# Mutating an antibody Fv against an Amycolatopsis acyl carrier protein

The target was the 3-oxoacyl-ACP synthase acyl carrier protein from Amycolatopsis.

Target sequence: MLTLEDLKQVLRTCGTDESVDLDGDILDVEMAELGYDSLAVLEIAARLQQRSGRGIPEEVTAESMTLRQLLGYINNPVGIA

Starting Fv: VH: EVKLHQSGAELVNPGASVKISCKAPGYTITSFRMEWVKQRPGHGLEWIGEIYLPINKINYNEKFKDKATFTADTSSNTAYMQLSSLTSDDSAVYYCAKGRIEYWGQGTTVTVSS VL: DIELTQSPSSMYASLGERVTITCKASQDIRVYLNWFQQKPGKSPKTLIYHRPLLMDGVPSRFSGSGSGQDYSLIISSLEFEDMGIYYCLQPYSTPSTFGGGTKLELK

Predicted complex (target, then binder):
Amino acid sequence: MLTLEDLKQVLRTCGTDESVDLDGDILDVEMAELGYDSLAVLEIAARLQQRSGRGIPEEVTAESMTLRQLLGYINNPVGIA
Amino acid sequence: EVKLHQSGAELVNPGASVKISCKAPGYTITSFRMEWVKQRPGHGLEWIGEIYLPINKINYNEKFKDKATFTADTSSNTAYMQLSSLTSDDSAVYYCAKGRIEYWGQGTTVTVSS
Amino acid sequence: DIELTQSPSSMYASLGERVTITCKASQDIRVYLNWFQQKPGKSPKTLIYHRPLLMDGVPSRFSGSGSGQDYSLIISSLEFEDMGIYYCLQPYSTPSTFGGGTKLELK
């Protein structure tokens, strides 16, 4: 089960805009607003897959997702709920 | 679980204003995108606009820019939509919604009397 | 503005039937389409967001498909509680816009 700190580590590895405070209240900020475009979100998803062993389908990753939505999906995948 | 709580129904006179409140317990109101939607029979659903304070964004549908005003009060953790210069066309159910209209409030019925 | 065209505007279906409701956008909205249900006198309840993601607590008989301009909501086996009005919504391009709705009634 991935934590917010696991996600923050991945974000730092993929590069973080200097203006972004990852230790702030950012769970409901969309990834595009944190400076990540759609290609960056795909790379982030790939690194999270390496950590969790869970695949994130390309068609469900978008820069408009919040960090909360991304963690929620990884830790409790949609579909067979 | 996301729950949005709106203020109660309003019966108001033409030309008056109303202020609808929206709270999201467990969330900081200034840390997520909030959107406002109007619903009335025969006109479907209409997007009024959005307030997204993490990026200092307040954006109104052109149709509502002279009707609606969005504010947020961080001390009470409450978002507001004010509707001004009310007419019968403003009689509707109004919703606040969290995110990109993923979680809906219970709605606030505004009735403008004749 | 992006226009969403829902089909059908209303329909009857029997318990256990597979129901498909479509939504066509006037331009490419990638995967950014939500589906919500509204029962009489109730507030909307989002079923599917950012196609194909189910909201928590939504039964797995609901699914979403499509991309680009053509989207579908599928109920694999209709149940009594599924009656109501279904709407599509594109929440990505401003102004956000809604489909006209599909009223689903038990036959």

The site combined an acidic stretch, including target Asp25, Asp28, Glu30 and Glu33, a loop spanning Glu58 to Met65, and a helix bearing Arg68, Gln69, Gly72 and Tyr73. Numbering ran sequentially along each chain, without a standard antibody scheme.

All structures were predicted, and each outcome came from comparing modelled interfaces rather than from measurement. Each step was made on the best design so far, called the reference.

## Step 1: heavy-chain p.Phe32Ser + p.Tyr52Leu + light-chain p.His50Phe

These mutations fell in CDR-H1, CDR-H2 and CDR-L2. The starting Fv had no reliable pose, so the old residues' contacts were unknown. Predicted binding was reduced. The variant could not be placed confidently either, leaving no structural explanation.

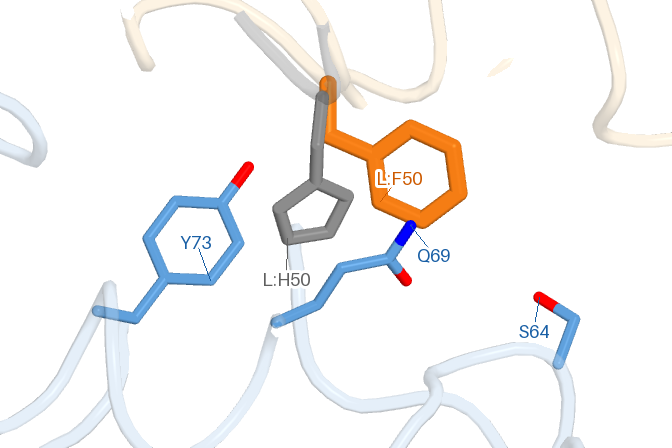
Light-chain p.His50Phe near target Ser64, Gln69 and Tyr73, with the old binder overlaid on the new pose (old side chain gray, new orange, target blue). These views use one predicted model apiece and draw its polar contacts as dashes; a bond that most other predictions lack is treated as absent in the text.

## Step 2: light-chain p.Arg30Leu + p.Tyr32Leu + p.Asp56Gly

Two CDR-L1 residues became leucine and a CDR-L2 aspartate became glycine, all without known contacts. Computed binding went down. The pose stayed uncertain, so the loss of polar groups could not be tied to any target residue.

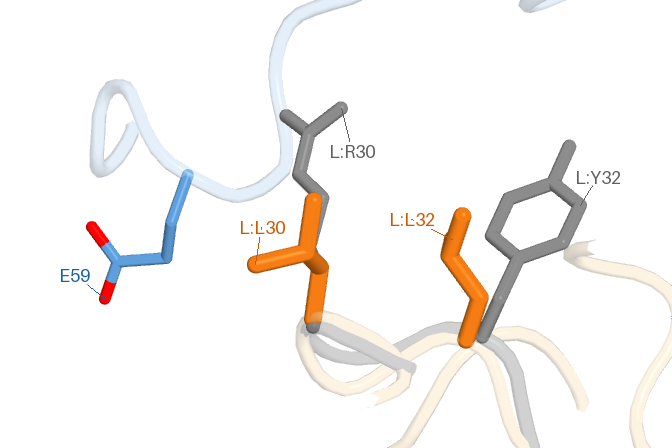
Light-chain p.Arg30Leu + p.Tyr32Leu near target Glu59, with the old binder overlaid on the new pose.

## Step 3: heavy-chain p.Arg33Lys + p.Ile55Tyr + light-chain p.Arg51Leu

CDR-H1 kept its charge, CDR-H2 gained a ring and CDR-L2 lost an arginine; none had assignable partners. By the model, this variant was less likely to bind. No dependable pose explained why, and the starting Fv remained the reference.

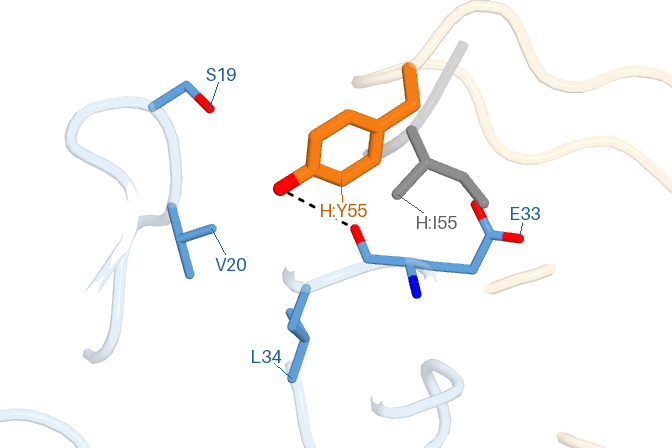
Heavy-chain p.Ile55Tyr near target Val20, Glu33 and Leu34, with the old binder overlaid on the new pose.

## Step 4: heavy-chain p.Pro54Tyr + p.Gly99Ser + light-chain p.Arg51Ala

A CDR-H2 proline, a CDR-H3 glycine and the same CDR-L2 arginine were replaced, again without known contacts. Predicted binding was improved, and this variant became the reference.

A credible pose emerged. Heavy-chain Tyr54 lay against target Val29 and Glu33, heavy-chain Ser99 met target Asp28, and light-chain Ala51 had no consistent partner. The ring plausibly supplied a broad packing surface, although no mutation was tested alone.

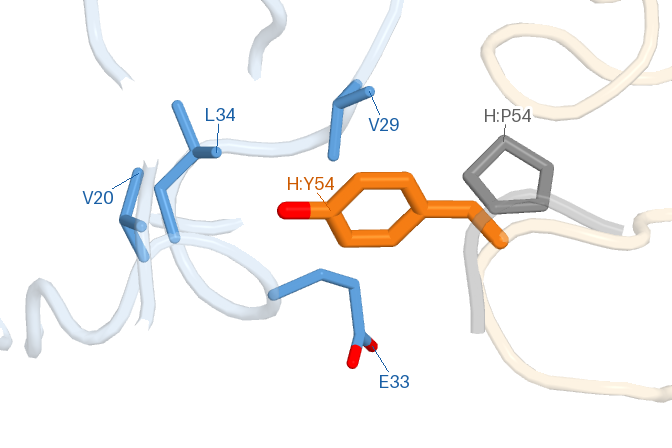
Heavy-chain p.Pro54Tyr beside target Val20, Val29, Glu33 and Leu34.

## Step 5: heavy-chain p.Arg100Lys + light-chain p.Ser96Tyr

Heavy-chain Arg100 in CDR-H3 had formed a salt bridge with target Glu30, while light-chain Ser96 in CDR-L3 made no lasting contact. Computed binding went up, and both mutations entered the reference.

Heavy-chain Lys100 only grazed target Glu30 and Ser64, and light-chain Tyr96 found no steady partner. New packing appeared elsewhere: heavy-chain Thr28 on target Asp25, and light-chain Arg30 and Val31 on target Glu59. The benefit may therefore have been indirect.

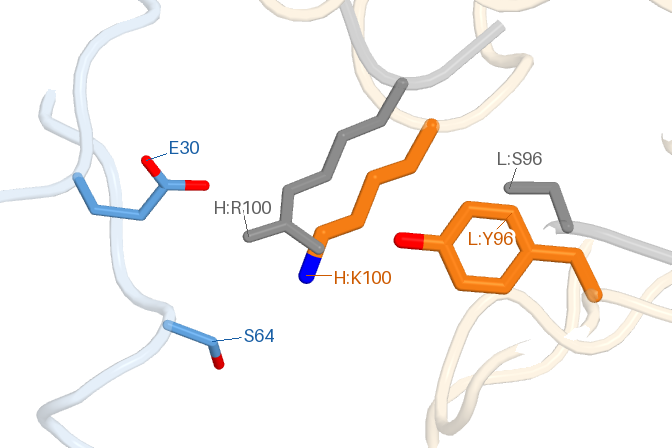
Heavy-chain p.Arg100Lys + light-chain p.Ser96Tyr, with target Glu30 and Ser64.

## Step 6: heavy-chain p.Thr28Ser + light-chain p.Val31Ile + p.Tyr49Lys

Heavy-chain Thr28 in CDR-H1 had packed against and hydrogen-bonded to target Asp25. Light-chain Val31 in CDR-L1 rested on target Glu59, and light-chain framework Tyr49 brushed target Gly72.

Predicted binding was greatly reduced. No reliable pose survived. A lysine near target Arg68 might have been repelled, but the other mutations could equally have contributed.

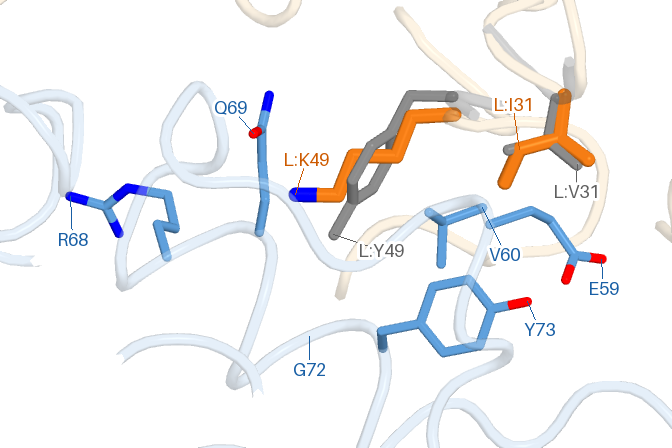
Light-chain p.Val31Ile + p.Tyr49Lys, with target Glu59, Val60, Arg68, Gln69, Gly72 and Tyr73.

## Step 7: heavy-chain p.Lys100Asn + light-chain p.Val31Ile + p.Leu53Arg

Heavy-chain Lys100 had skimmed target Glu30 and Ser64. Light-chain Val31 contacted target Glu59, and light-chain Leu53 in CDR-L2 packed against target Tyr73 and Asn76.

The model rated this variant far less likely to bind. Its placement became uncertain. Removing a positive charge near target Glu30 and adding one at a hydrophobic contact were both plausible costs.

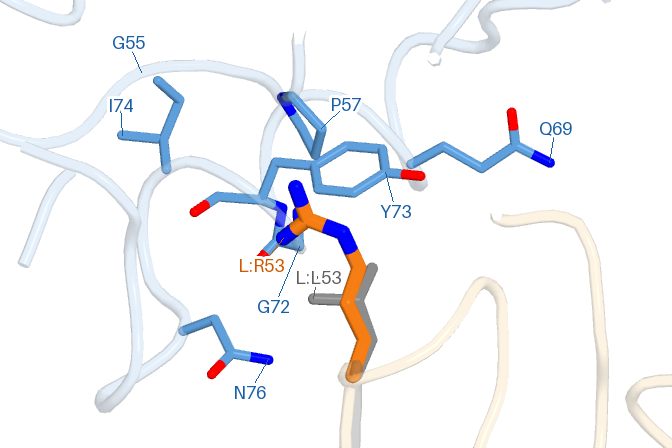
Light-chain p.Leu53Arg near target Gln69, Gly72, Tyr73 and Asn76, overlaid on the earlier design's pose.

## Step 8: heavy-chain p.Phe32Lys + p.Arg33Asn

In CDR-H1, heavy-chain Phe32 had lightly touched target Asp28, and heavy-chain Arg33 formed a salt bridge with target Glu30. Computed binding went down sharply. The pose dissolved, suggesting that a positive charge one position over could not replace the bridge, or that the ring supported the loop.

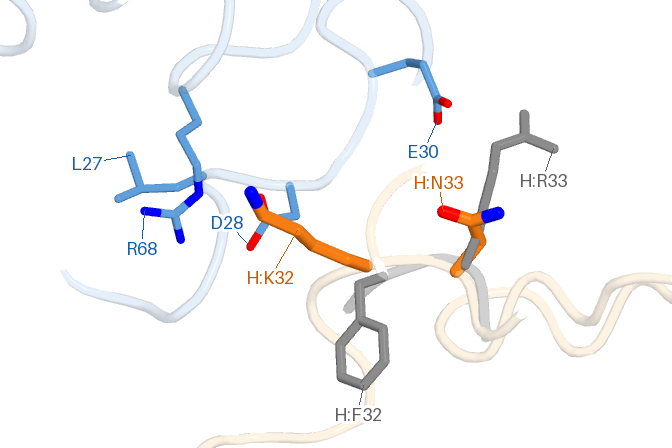
Heavy-chain p.Phe32Lys + p.Arg33Asn near target Asp28, Glu30 and Arg68, overlaid on the earlier design's pose.

## Step 9: heavy-chain p.Tyr54Ile + light-chain p.Tyr32Asn + p.Leu53Phe

Heavy-chain Tyr54 had covered target Val29 and Glu33. Light-chain Tyr32 in CDR-L1 hydrogen-bonded to target Thr61 and Ser64, and light-chain Leu53 lay on target Tyr73 and Asn76.

Predicted binding was much reduced. With three contact points reshaped and no trustworthy pose, the cause could not be isolated.

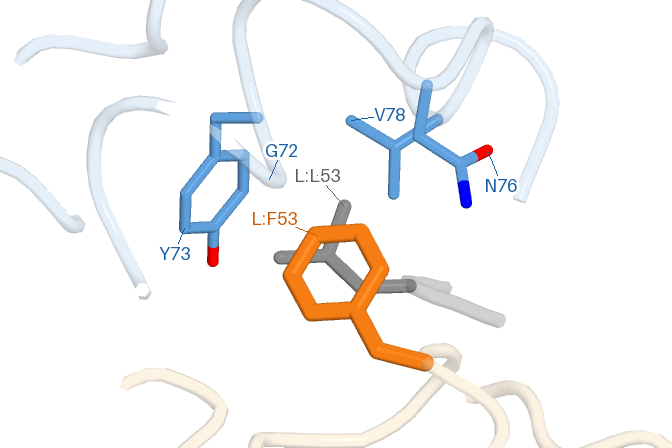
Light-chain p.Leu53Phe beside target Gly72, Tyr73, Asn76 and Val78.

## Step 10: heavy-chain p.Tyr27Ser + p.Tyr54Phe + p.Tyr103Asn

Heavy-chain Tyr27 in CDR-H1 had grazed target Asp25, Asp28 and Arg68, and heavy-chain Tyr103 in CDR-H3 also brushed that arginine. Heavy-chain Tyr54 sat on target Val29 and Glu33.

Binding became far less likely, by the model. No confident placement remained. The two peripheral rings may have braced their loops despite contributing little direct contact.

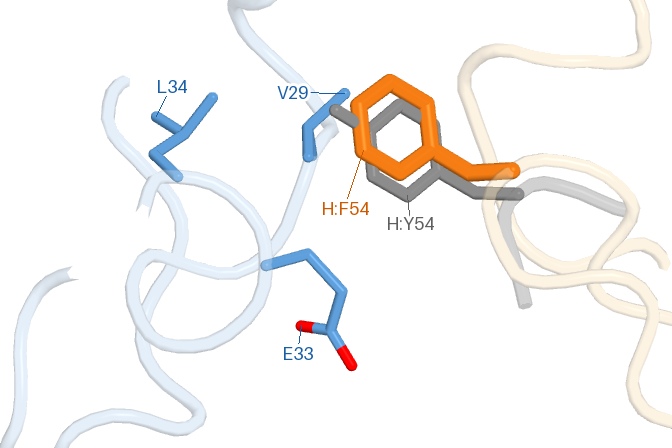
Heavy-chain p.Tyr54Phe beside target Val29, Glu33 and Leu34.

## Step 11: heavy-chain p.Glu102Tyr + light-chain p.Arg30Tyr + p.Val31Tyr

Heavy-chain Glu102 in CDR-H3 had just reached target Gln69. Light-chain Arg30 in CDR-L1 hydrogen-bonded to the target Glu59 backbone and packed against Glu59 and Thr61; light-chain Val31 also met that glutamate. Computed binding went down.

Heavy-chain Tyr102 packed on target Arg68 and hydrogen-bonded to Gln69, and light-chain Tyr31 covered target Pro57, Glu59 and Val60. However, light-chain Tyr30 scarcely reached target Glu59, and heavy-chain Tyr52 and light-chain Tyr32 lost hydrogen bonds to the target backbone. These losses perhaps outweighed the gains, which included a salt bridge from heavy-chain Lys100 to target Glu30.

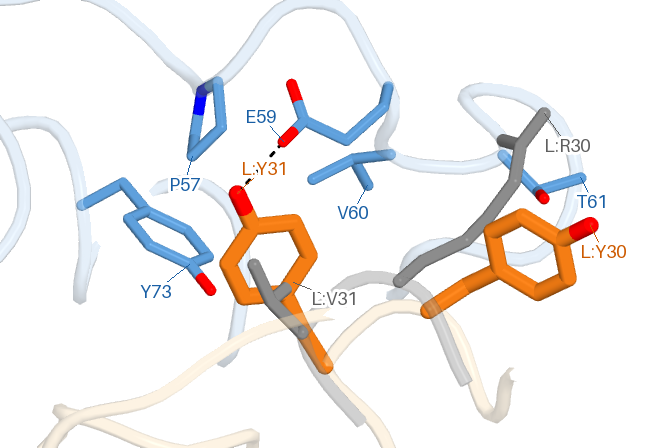
Light-chain p.Arg30Tyr + p.Val31Tyr beside target Pro57, Glu59, Val60 and Thr61.

## Step 12: heavy-chain p.Ser31Thr + p.Tyr52Phe + p.Tyr54Phe

Heavy-chain Ser31 in CDR-H1 had hydrogen-bonded to the target Asp25 backbone. In CDR-H2, heavy-chain Tyr52 packed against and hydrogen-bonded to target Glu30, while heavy-chain Tyr54 covered target Val29 and Glu33. Predicted binding was strongly reduced.

Heavy-chain Thr31 still bonded to target Asp25, though no longer to its backbone, and heavy-chain Phe54 kept its packing. Heavy-chain Phe52 made only glancing contacts. Its missing hydroxyl, and with it the hydrogen bonds to target Glu30, seemed the likeliest cost.

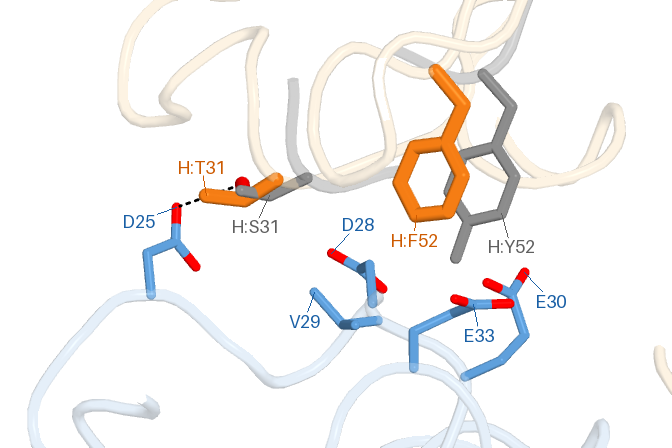
Heavy-chain p.Ser31Thr + p.Tyr52Phe beside target Asp25, Val29, Glu30 and Glu33.

## Step 13: heavy-chain p.Lys100Gln + light-chain p.Tyr49Arg

Heavy-chain Lys100 had lain at the edge of target Glu30 and Ser64, and light-chain Tyr49 near target Gly72. Computed binding went down steeply. The pose was lost. As in steps 6 and 7, neutralizing heavy-chain position 100 or making light-chain position 49 positive may have mismatched the local charges.

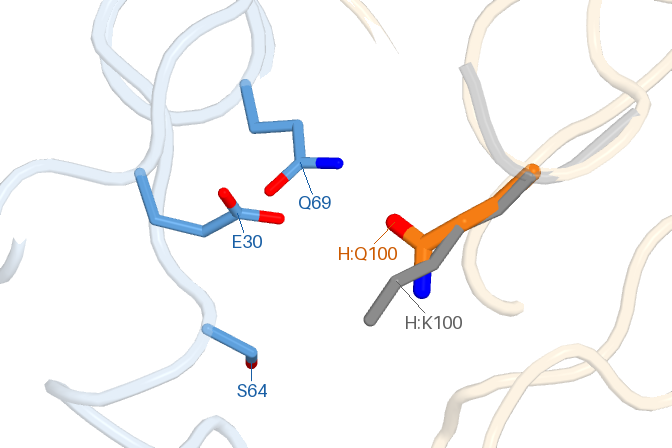
Heavy-chain p.Lys100Gln near target Glu30, Ser64 and Gln69, overlaid on the earlier design's pose.

## Step 14: heavy-chain p.Arg33Asp + p.Tyr103Gly + light-chain p.Pro52Leu

Heavy-chain Arg33 had paired with target Glu30, and heavy-chain Tyr103 brushed target Arg68. Light-chain Pro52 in CDR-L2 grazed target Asn76 and Val78.

By the model, the variant was much less likely to bind. It had no reliable pose. Turning a salt bridge into two neighboring acids probably hurt, although both other mutations could have loosened loops.

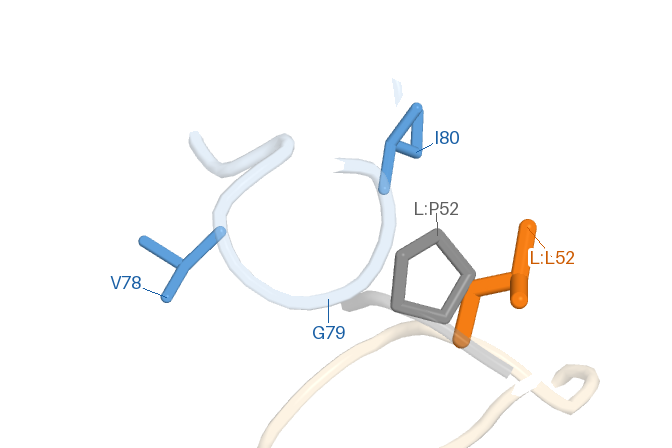
Light-chain p.Pro52Leu beside target Val78, Gly79 and Ile80.

## Step 15: heavy-chain p.Ser31Thr + p.Tyr52Arg + p.Ser99Gly

Heavy-chain Ser31 and Tyr52 had hydrogen-bonded to target Asp25 and Glu30, respectively, while heavy-chain Ser99 lightly touched target Asp28. Predicted binding was heavily reduced. The model could no longer place the Fv confidently. Charge alone may not have replaced the tyrosine's ring and hydroxyl, though p.Ser31Thr was also shared with step 12.

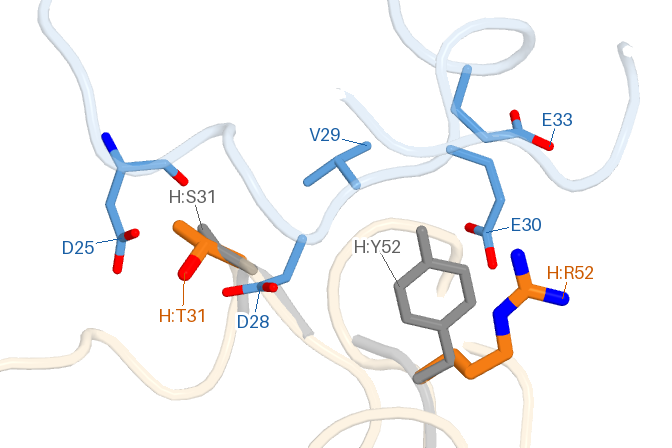
Heavy-chain p.Ser31Thr + p.Tyr52Arg near target Asp25, Asp28 and Glu30, overlaid on the earlier design's pose.

## Step 16: heavy-chain p.Thr28Asn + light-chain p.Val31Ala + p.Tyr32Asn

Heavy-chain Thr28 had hydrogen-bonded to target Asp25. Light-chain Val31 rested on target Glu59, and light-chain Tyr32 bonded to target Thr61 and Ser64. Computed binding went up, making this the reference.

Heavy-chain Asn28 only grazed target Asp25, light-chain Ala31 packed on target Val60, and light-chain Asn32 had no stable contact. Meanwhile, heavy-chain Lys100 gained a salt bridge with target Glu30, and heavy-chain Ser99 packed on target Asp28. Smaller CDR-L1 residues may have let CDR-H3 settle closer. Light-chain p.Tyr32Asn had also appeared in step 9, so it was tolerated in at least one combination.

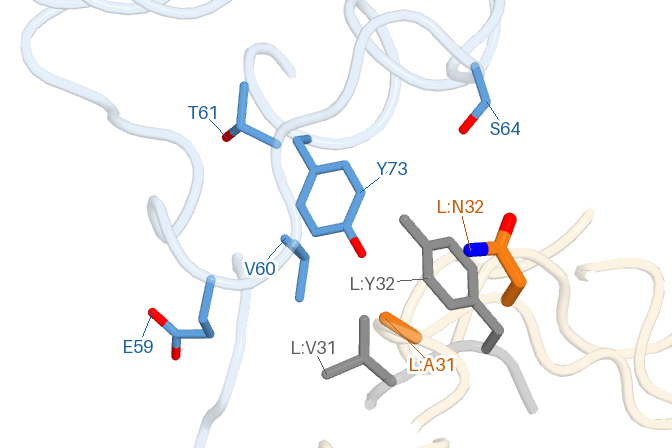
Light-chain p.Val31Ala + p.Tyr32Asn, with target Glu59, Val60, Thr61, Ser64 and Tyr73.

## The final design

The best design combined steps 4, 5 and 16. Predicted binding was greatly improved over the start, with moderate confidence in the interface.

Final Fv: VH: EVKLHQSGAELVNPGASVKISCKAPGYNITSFRMEWVKQRPGHGLEWIGEIYLYINKINYNEKFKDKATFTADTSSNTAYMQLSSLTSDDSAVYYCAKSKIEYWGQGTTVTVSS VL: DIELTQSPSSMYASLGERVTITCKASQDIRANLNWFQQKPGKSPKTLIYHAPLLMDGVPSRFSGSGSGQDYSLIISSLEFEDMGIYYCLQPYSTPYTFGGGTKLELK

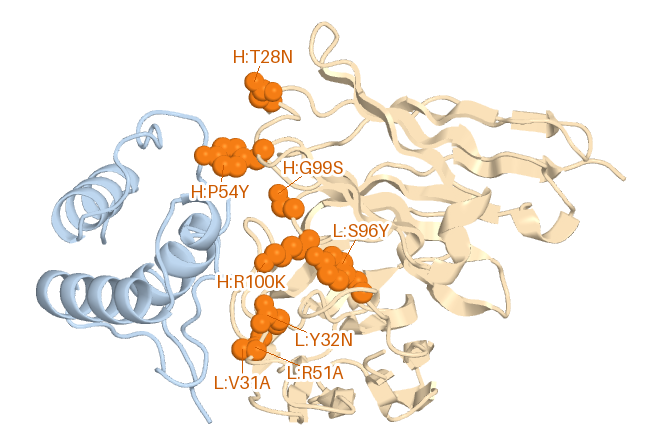
The final complex, with the target pale blue, the binder pale orange and side chains differing from the start as orange spheres.

## What this target wanted from a binder

The predictions favored positive and hydrogen-bonding side chains against the acidic stretch. Heavy-chain Arg33 and Lys100 formed salt bridges with target Glu30, supported by the ring and hydroxyl of heavy-chain Tyr52. Heavy-chain Lys98 paired with target Asp28, and the small heavy-chain Ser31 bonded to the target Asp25 backbone. Heavy-chain Tyr54 and Ile55 supplied packing around target Val29 and Glu33.

The target's Gln69, Gly72 and Tyr73 face suited rings and hydrophobic side chains: light-chain Tyr49, His50, Pro52 and Leu53. Light-chain Arg30 bonded to the backbone of target Glu59 and Thr61, with smaller residues favored at the next two positions.

Although every mutation was tested in combination, the predictions argued against removing positive charge near target Glu30, replacing heavy-chain Tyr52, adding positive charge at light-chain positions 49 and 53, or enlarging light-chain position 31.